# Side-chain choices in a minibinder for ThiS

The target is the thiamine biosynthesis protein ThiS from Rothia.

Target sequence: MIITYNGEPLTTNAPTVFDLVMDQFGTENGVAVALNRSIVPRSTWLDVPLHEGDRVDALTAVQGG

Starting binder sequence: SEKEKEARQAYKDFLALVRLVLGMPEGADTSGITPESLKAAAERKKAEVAEKDPGSQEGLEARDAYQMVIDRLDDIIRKARQ

Structure prediction before any mutation:
């Protein structure tokens, strides 16, 4: 499916917000996520499905690489 | 140049913060939004969550997400004043 990820198109097979976070960051720690312009609490990520055309904005508060 | 790359990345980080707090659509006019005004909006959003959903784990996590945004904006504001 294709979503808008941080303002750019992304092709992904991630079924949930949690899977997308792990694909992109490798950790759920220190990550803030919004789905379709609403903050998604971390404990709900496994229960929040992604659909074609969803908008995800995510950033990490942890610096470094 | 390294200064240009850093400025471009800082602007992209700021736009991500705008989208996280305000939920503005792609292409929206952000010209009136400053780090200070966005911080104030993030603090209001955090307070709204605390009022609507006090004490739930989901509410605490949403408040933490807004606090991450506030902390990033504070860093941006401090660096802009140097």
């Amino acid at each position: 499916m294709i979503i808008t990820y941080n303002g750019e198109p992304l092709t992904t097979n991630a079924p949930t917000v949690f899977d997308l976070v792990m694909d992109q960051f490798g950790t759920e720690n220190g990550v803030a996520v919004a789905l379709n312009r609403s903050i998604v609490p971390r404990s709900t990520w496994l229960d929040v499905p992604l659909h074609e055309g969803d908008r995800v904005d995510a950033l990490t508060a942890v610096q470094g690489g | 140049s390294e200064k240009e790359k850093e400025a471009r990345q800082a602007y992209k980080d700021f736009l991500a913060l705008v989208r996280l707090v305000l939920g503005m659509p792609e292409g929206a006019d952000t010209s009136g939004i400053t780090p200070e005004s966005l911080k104030a909006a993030a603090e209001r959003k955090k307070a709204e969550v605390a009022e609507k959903d006090p004490g739930s784990q989901e509410g605490l996590e949403a408040r933490d997400a807004y606090q991450m945004v506030i902390d990033r904006l504070d860093d941006i504001i401090r660096k802009a004043r140097q």

All structures and binding effects described here are computed predictions, not measurements.

## Step 1: Ala16 to Thr, Leu20 to Ile

Both mutations lie in the binder's helix 1. Ala16 only grazes target Leu59, while Leu20 rests against target Val33, Ala34 and Leu59.

The variant ranks far higher than the start and becomes the working design. Ile20 meets target Asp57 and Leu59, Thr16 brushes target Asn6, Asp57 and Ala58, and binder Ala65 now reaches target Ala32. These compact, β-branched side chains may fit the target's strands better, though neither can be credited alone.

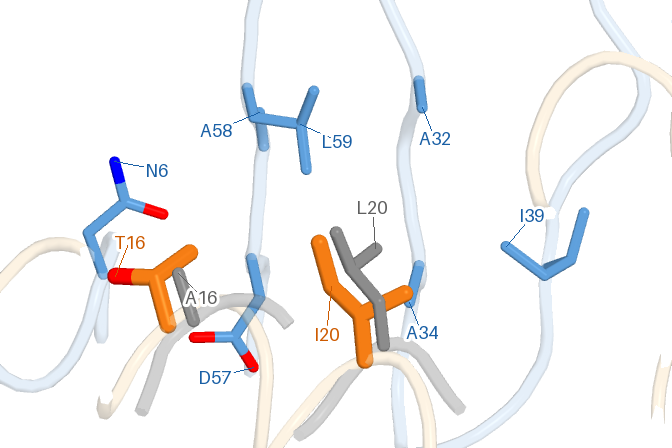
Leu20 to Ile and Ala16 to Thr near target Asp57 and Leu59, with old side chains gray, new ones orange and target residues blue. Only one of the repeated predictions is pictured each time, with dashes for its possible hydrogen bonds; the text counts only contacts that most of the models share.

## Step 2: Arg19 to Tyr, Glu61 to Thr

Arg19, in helix 1, forms a salt bridge with target Asp57 and a hydrogen bond to the backbone of target Asn6. Glu61, in helix 3, hydrogen-bonds to the target's Arg42 and Ser43 backbone and its Ser43 side chain.

This pair ranks far lower. Tyr19 still touches Asp57 but has no charge to pair with it, and Thr61 bonds to Ser43 while missing the backbone. The lost polar interactions probably explain the drop.

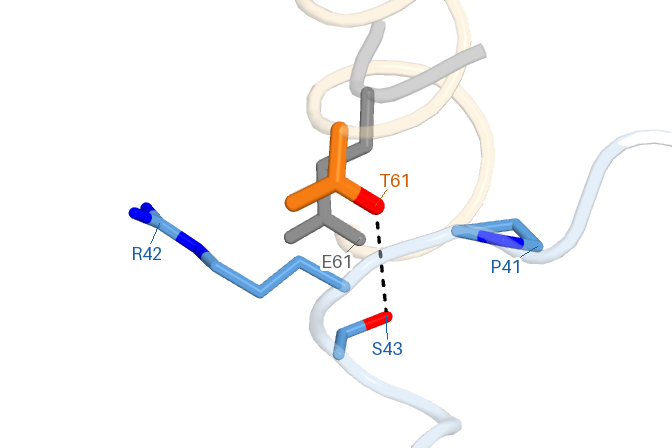
Glu61 to Thr beside target Pro41, Arg42 and Ser43.

## Step 3: Ala62 to Ile

Ala62, in helix 3, makes only faint contact with target Ile39.

The mutation ranks higher and is carried forward. Ile62 lies against target Ile39 and Pro41, and binder Ile20 now reaches Ile39 too. The gain belongs to this single change, probably because isoleucine covers a hydrophobic patch that a methyl group leaves open.

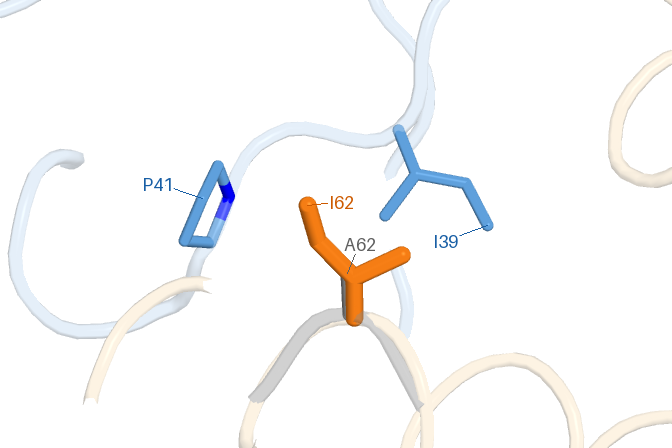
Ala62 to Ile next to target Ile39 and Pro41.

## Step 4: Thr16 to His, Met68 to Val

In the working design, Thr16 touches target Asp57, and Met68 in helix 3 covers target Gly30, Val31 and Ala32.

The result ranks lower. Val68 keeps those neighbors and adds target Thr60 and Ala61, but His16 finds no stable partner. The binder shifts, and its Arg19 loses the salt bridge to Asp57. That disturbance of helix 1 may outweigh the added packing.

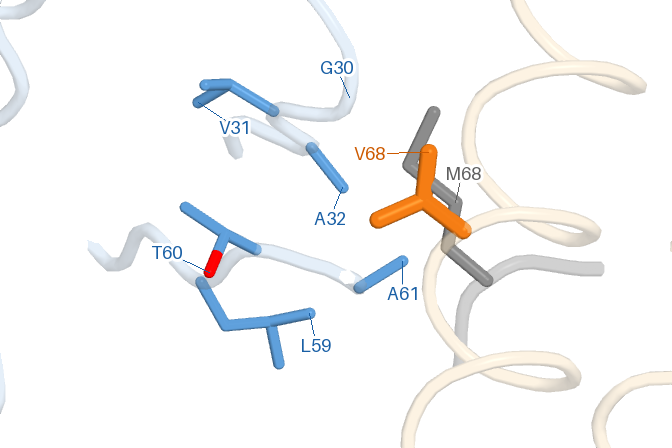
Met68 to Val among target Gly30, Val31, Ala32, Thr60 and Ala61.

## Step 5: Thr16 to Lys, Ile20 to Lys

Thr16 sits against target Asp57, and Ile20 contacts target Ile39, Asp57, Ala58 and Leu59.

With both lysines, the design ranks lower. Lys16 makes no lasting contact, Lys20 retains only Asp57, and the binder moves, breaking its Arg19 salt bridge. A nearby acid does not guarantee a new ion pair, and the largely nonpolar surroundings of position 20 probably suit a charge poorly.

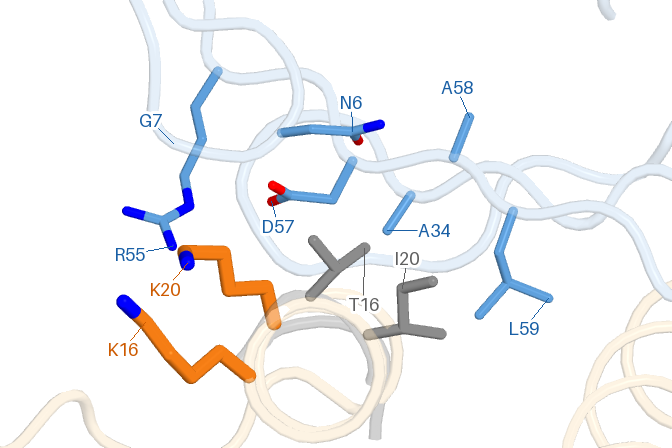
Ile20 to Lys and Thr16 to Lys near target Asn6, Asp57 and Leu59.

## Step 6: Ile20 to Gln, Tyr66 to Ala

Ile20 and the helix 3 residue Tyr66 both touch target Ile39, and Ile20 also lies along the target strand from Asp57 to Leu59.

The variant ranks far lower. It cannot be placed reliably on the target, so there are no new contacts to interpret. Stripping hydrophobic cover from around Ile39 is a plausible cause.

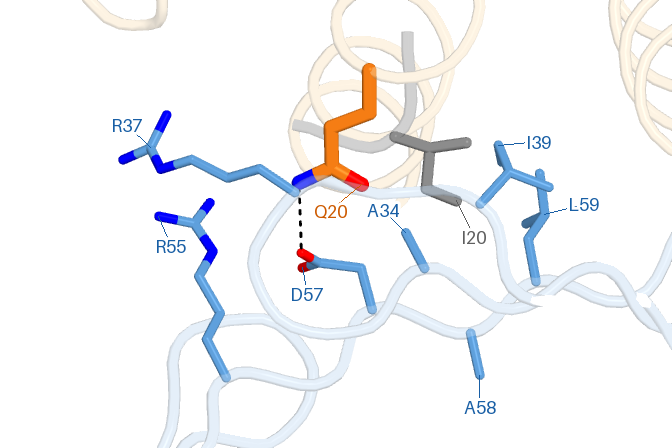
Ile20 to Gln with target Ala34, Ile39, Asp57 and Leu59.

## Step 7: Thr16 to Trp, Arg72 to Gln

Thr16 contacts target Asp57, while Arg72 in helix 3 donates a hydrogen bond to the backbone of target Thr60.

Together the mutations rank far lower. Trp16 spreads over target Asp57, Ala58 and Leu59, and binder Ile20 loses Ala58 and Leu59. Gln72 touches Leu59 but gives up the hydrogen bond. The indole may crowd out its neighbor, although the missing bond could also matter.

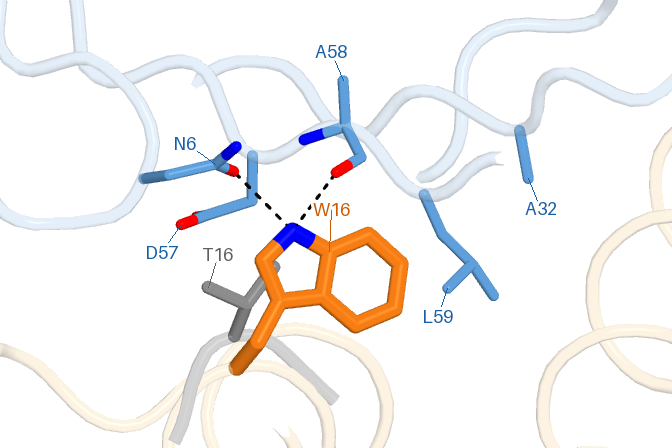
Thr16 to Trp beside target Asp57, Ala58 and Leu59.

## Step 8: Glu43 to Lys, Met68 to Ile

Binder Glu43, in helix 2, has no regular contact with the target. Met68 rests on target Gly30, Val31 and Ala32.

The ranking is essentially unchanged, and the working design stays as it is. Lys43 likewise has no partner. Ile68 adds target Thr60 and Ala61, while binder Ile20 loses target Ala58, so small gains and losses may cancel.

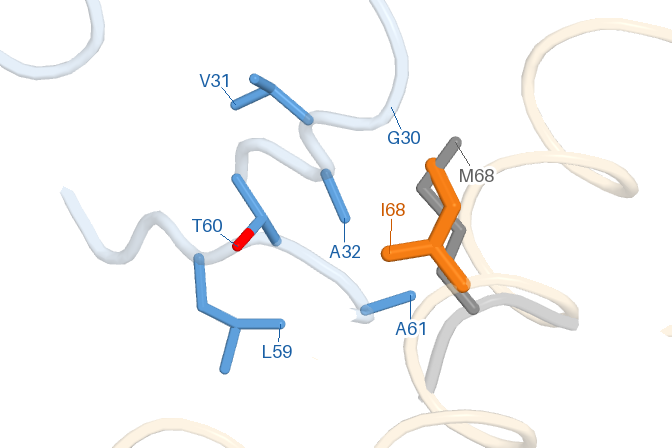
Met68 to Ile near target Gly30, Val31, Ala32, Thr60 and Ala61.

## Step 9: Ile20 to Tyr, Glu61 to Leu

Ile20 lies between target Ile39 and the Asp57 to Leu59 strand. Glu61 hydrogen-bonds to target Arg42 and Ser43.

This combination ranks far lower. Tyr20 reaches target Ala32, Val33 and Ala34 but leaves Asp57 and Ala58. Leu61 keeps the glutamate's neighbors, yet its side chain cannot accept hydrogen bonds. As in step 2, losing the bonds to the backbone is a likely contributor.

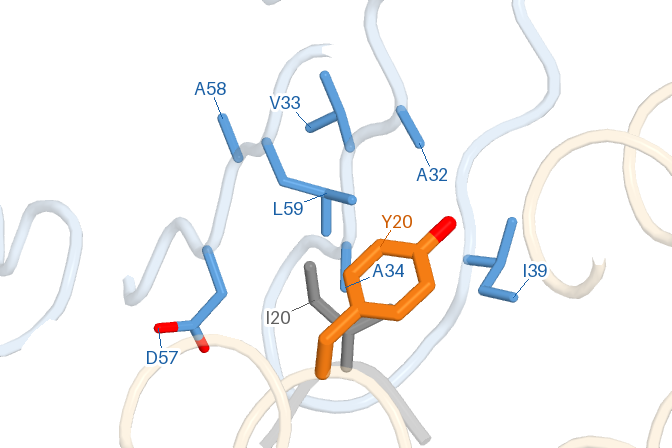
Ile20 to Tyr among target Ala32, Val33, Ala34, Ile39 and Leu59.

## Step 10: Thr16 to His, Gly23 to Glu

Thr16 meets target Asp57, and Gly23, in the loop after helix 1, just brushes target Arg37.

The design ranks far lower, even though His16 hydrogen-bonds to target Asn6 and Ala58, and Glu23 bonds through its backbone to Arg37. Binder Ile20 loses target Ala58 and Leu59, as in step 7. A ring at position 16 may disrupt that packing, or the loop may need glycine's flexibility.

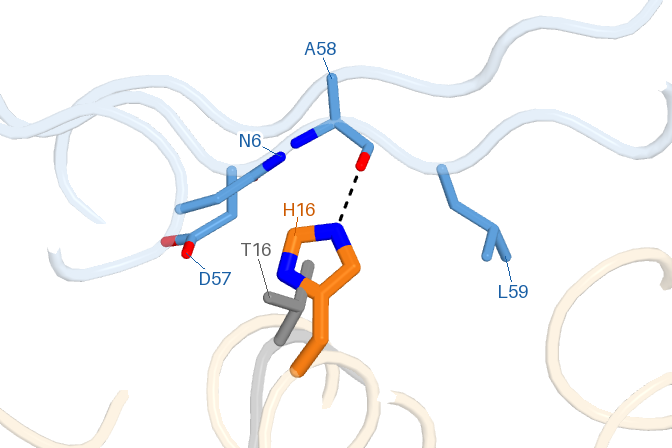
Thr16 to His next to target Asn6, Asp57 and Ala58.

## Step 11: Ile20 to Phe, Ala65 to Phe

Ile20 touches target Ile39 and the strand carrying Asp57. Ala65, in helix 3, sits against target Ala32 and Ile39.

The double mutant ranks lower. Both rings reach target Val33, but along helix 3, Glu58, Glu61 and Ile62 lose packing against target Thr44, Arg42 and Pro41, respectively. The added bulk may prop this part of the helix away from the target.

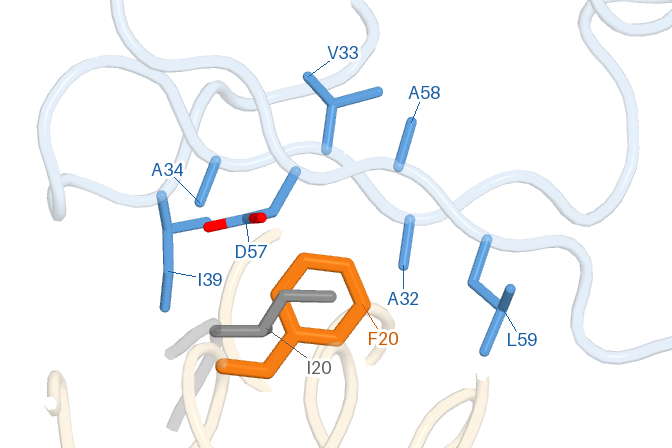
Ile20 to Phe with target Ala32, Val33, Ala34, Asp57 and Leu59.

## Step 12: Glu26 to Tyr, Ala65 to Phe

The binder's loop residue Glu26 lightly touches target Gly7 and Arg55, and Ala65 faces target Ala32 and Ile39.

This variant ranks far lower. Tyr26 lies against target Thr4, Gly7 and Arg55 and hydrogen-bonds to target Asp57, which loses its salt bridge with binder Arg19. Phe65 again adds target Val33, while binder Ile20 loses Ile39. Competition for Asp57 and crowding near Ile39 are both possible causes.

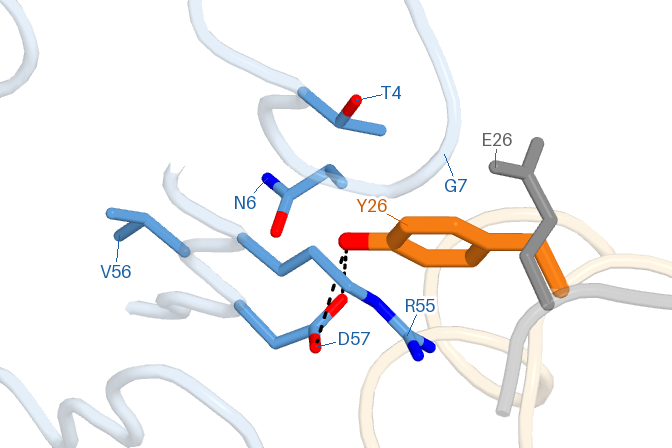
Glu26 to Tyr near target Thr4, Gly7, Arg55 and Asp57.

## Step 13: Arg19 to Ser, Val69 to Phe

Arg19 pairs with target Asp57, while Val69 in helix 3 only skims target Leu59.

The pair ranks far lower. Ser19 is short and neutral, so the salt bridge goes. Phe69 reaches target Ala32 and Ile39, binder Ile20 leaves target Ala58 and Leu59, and binder Arg72 loses its bond to target Thr60. The lost charge pair probably contributes, perhaps alongside crowding by the ring.

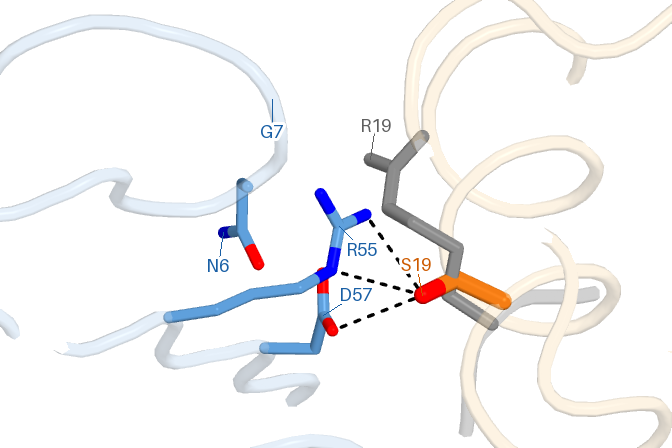
Arg19 to Ser beside target Asn6, Arg55 and Asp57.

## Step 14: Met68 to Ile

Met68, which covers target Gly30, Val31 and Ala32, now changes on its own.

The design ranks about the same, and methionine is retained. Ile68 again extends to target Thr60 and Ala61, and binder Ile20 again loses target Ala58. The position appears to accept either hydrophobic side chain, and touching more residues need not improve predicted binding.

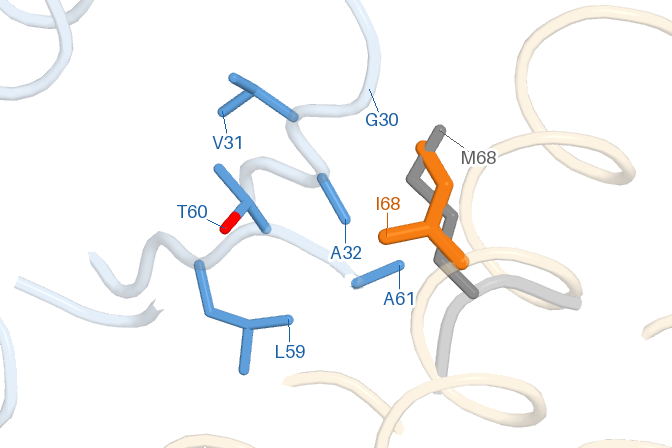
Met68 to Ile with target Gly30, Val31, Ala32, Thr60 and Ala61.

## Step 15: Leu17 to Ala, Glu61 to Asp

Leu17, in helix 1, leans on target Leu59. Glu61 hydrogen-bonds to target Arg42 and Ser43 at the start of a short helix.

The variant ranks higher and becomes the working design. Asp61 preserves those bonds with a shorter, less flexible side chain, which may cap the helix more economically. Ala17 hardly reaches Leu59, which now meets binder Asp13 and Thr16 in place of Ile20, and binder Arg19 regains its bond to target Asn6. Either mutation could account for the gain.

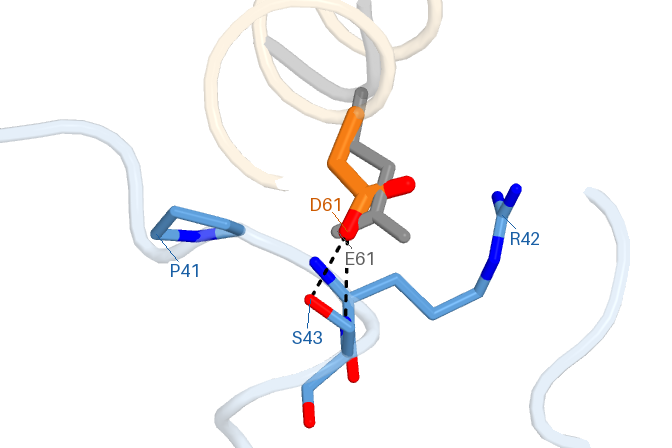
Glu61 to Asp next to target Pro41, Arg42 and Ser43.

## Step 16: Asp61 to Tyr, Asp64 to Trp

Asp61 bonds to target Arg42 and Ser43, while Asp64, a turn further along helix 3, has no consistent target contact.

With these aromatics, the design ranks lower. Tyr61 bonds instead to the backbone of target Val31 and Val33, and Trp64 takes over target Gly30 and Val31 from binder Met68. The new contacts apparently fail to repay those they displace.

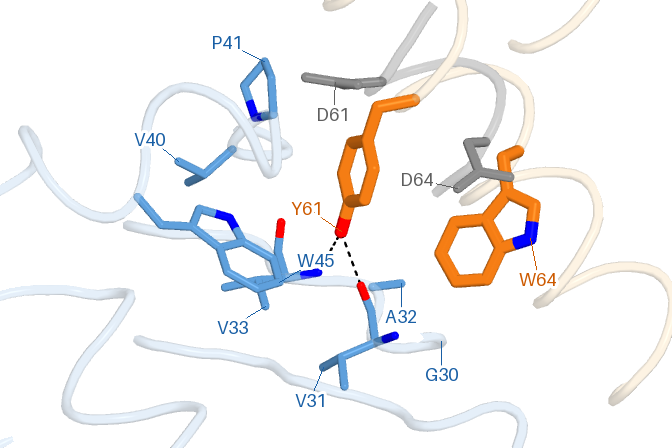
Asp61 to Tyr and Asp64 to Trp near target Gly30, Val31, Val33, Pro41 and Trp45.

## Step 17: Pro25 to Glu, Asp61 to Ser

Pro25, in the binder's loop, rests against target Arg37, and Asp61 holds its hydrogen bonds to target Arg42 and Ser43.

The result ranks lower. Glu25 gains a salt bridge with Arg37, but Ser61 merely touches target Pro41. The new ion pair probably cannot replace the lost hydrogen bonds, and removing proline may also loosen the loop.

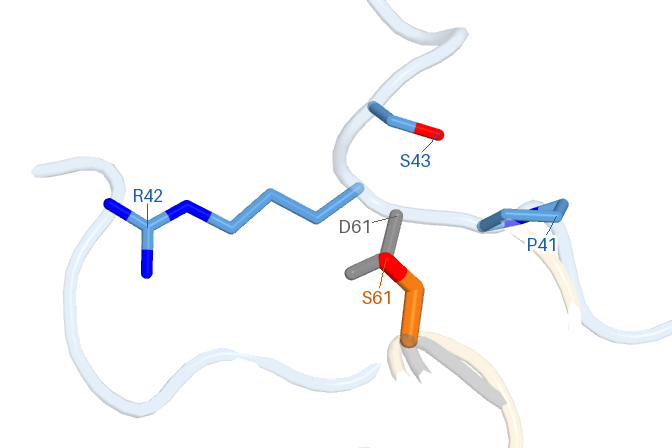
Asp61 to Ser beside target Pro41, Arg42 and Ser43.

## Step 18: Gln9 to His, Asp13 to Met

Both positions are in helix 1. Gln9 has no stable target partner, and Asp13 touches target Leu59.

The ranking holds level, and neither mutation is kept. His9 grazes target Gln63, and Met13 grazes target Asn6 and Leu59. Such light contact suggests that both positions lie at the rim of the interface.

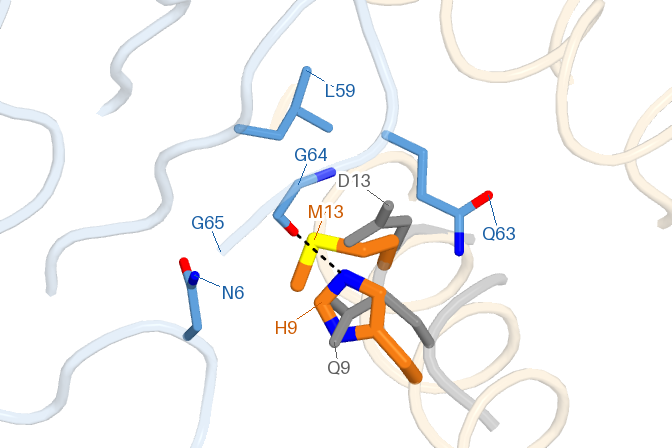
Asp13 to Met and Gln9 to His near target Asn6, Leu59 and Gln63.

## Step 19: Ala65 to Ile, Met68 to Leu

Ala65 contacts target Ala32 and Ile39, and Met68 spans target Gly30, Val31, Ala32 and Ala61.

This pair ranks lower. Both new side chains keep the same partners, so their contacts do not explain the drop. Binder Asp13 and Val69 lose target Leu59 while Ile20 regains it, hinting that extra bulk at position 65 may alter the fit.

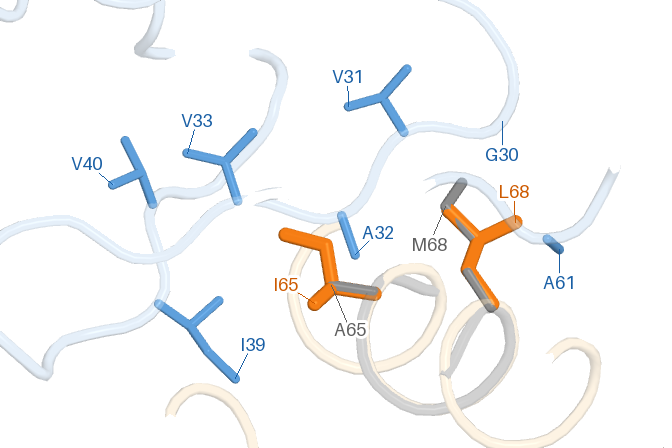
Met68 to Leu and Ala65 to Ile among target Gly30, Val31, Ala32, Ile39 and Ala61.

## What the predictions favor

The best design is the working design from step 15, which ranks far higher than the start and has a confidently predicted interface. It carries Ala16 to Thr, Leu17 to Ala, Leu20 to Ile, Glu61 to Asp and Ala62 to Ile.

Final binder sequence: SEKEKEARQAYKDFLTAVRIVLGMPEGADTSGITPESLKAAAERKKAEVAEKDPGSQEGLDIRDAYQMVIDRLDDIIRKARQ

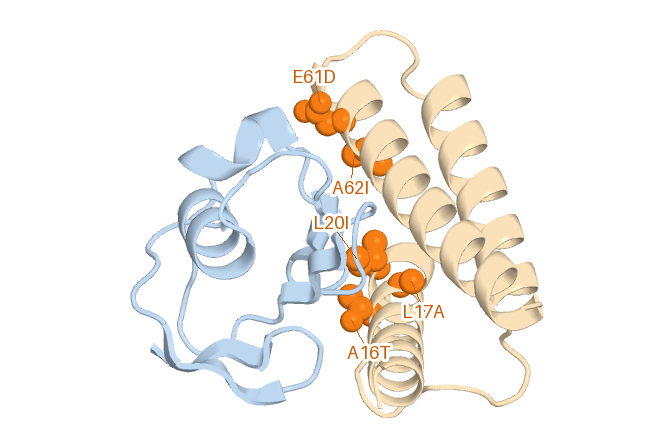
The final complex, with the target pale blue, the binder pale orange and side chains that differ from the start as orange spheres.

The predictions favor two polar anchors on the binder: arginine at position 19, paired with target Asp57, and a carboxylate at 61, bonded to the backbone of target Arg42 and Ser43. Every variant that removes either ranks lower, although each also carries a second mutation.

Between the anchors, they favor closely fitted packing. Ile62 over target Ile39 and Pro41 is the one gain traced to a single mutation. Binder Ile20, Ala65 and Tyr66 also surround Ile39, Thr16 lies along target Asp57 and Leu59, and either methionine or isoleucine at 68 covers target Gly30 to Ala32.

The paired mutations argue against large side chains at binder positions 16 and 65, and against charged, polar or aromatic ones at 20. Above all, the predictions disfavor adding contacts at the expense of the anchors or the packing between them.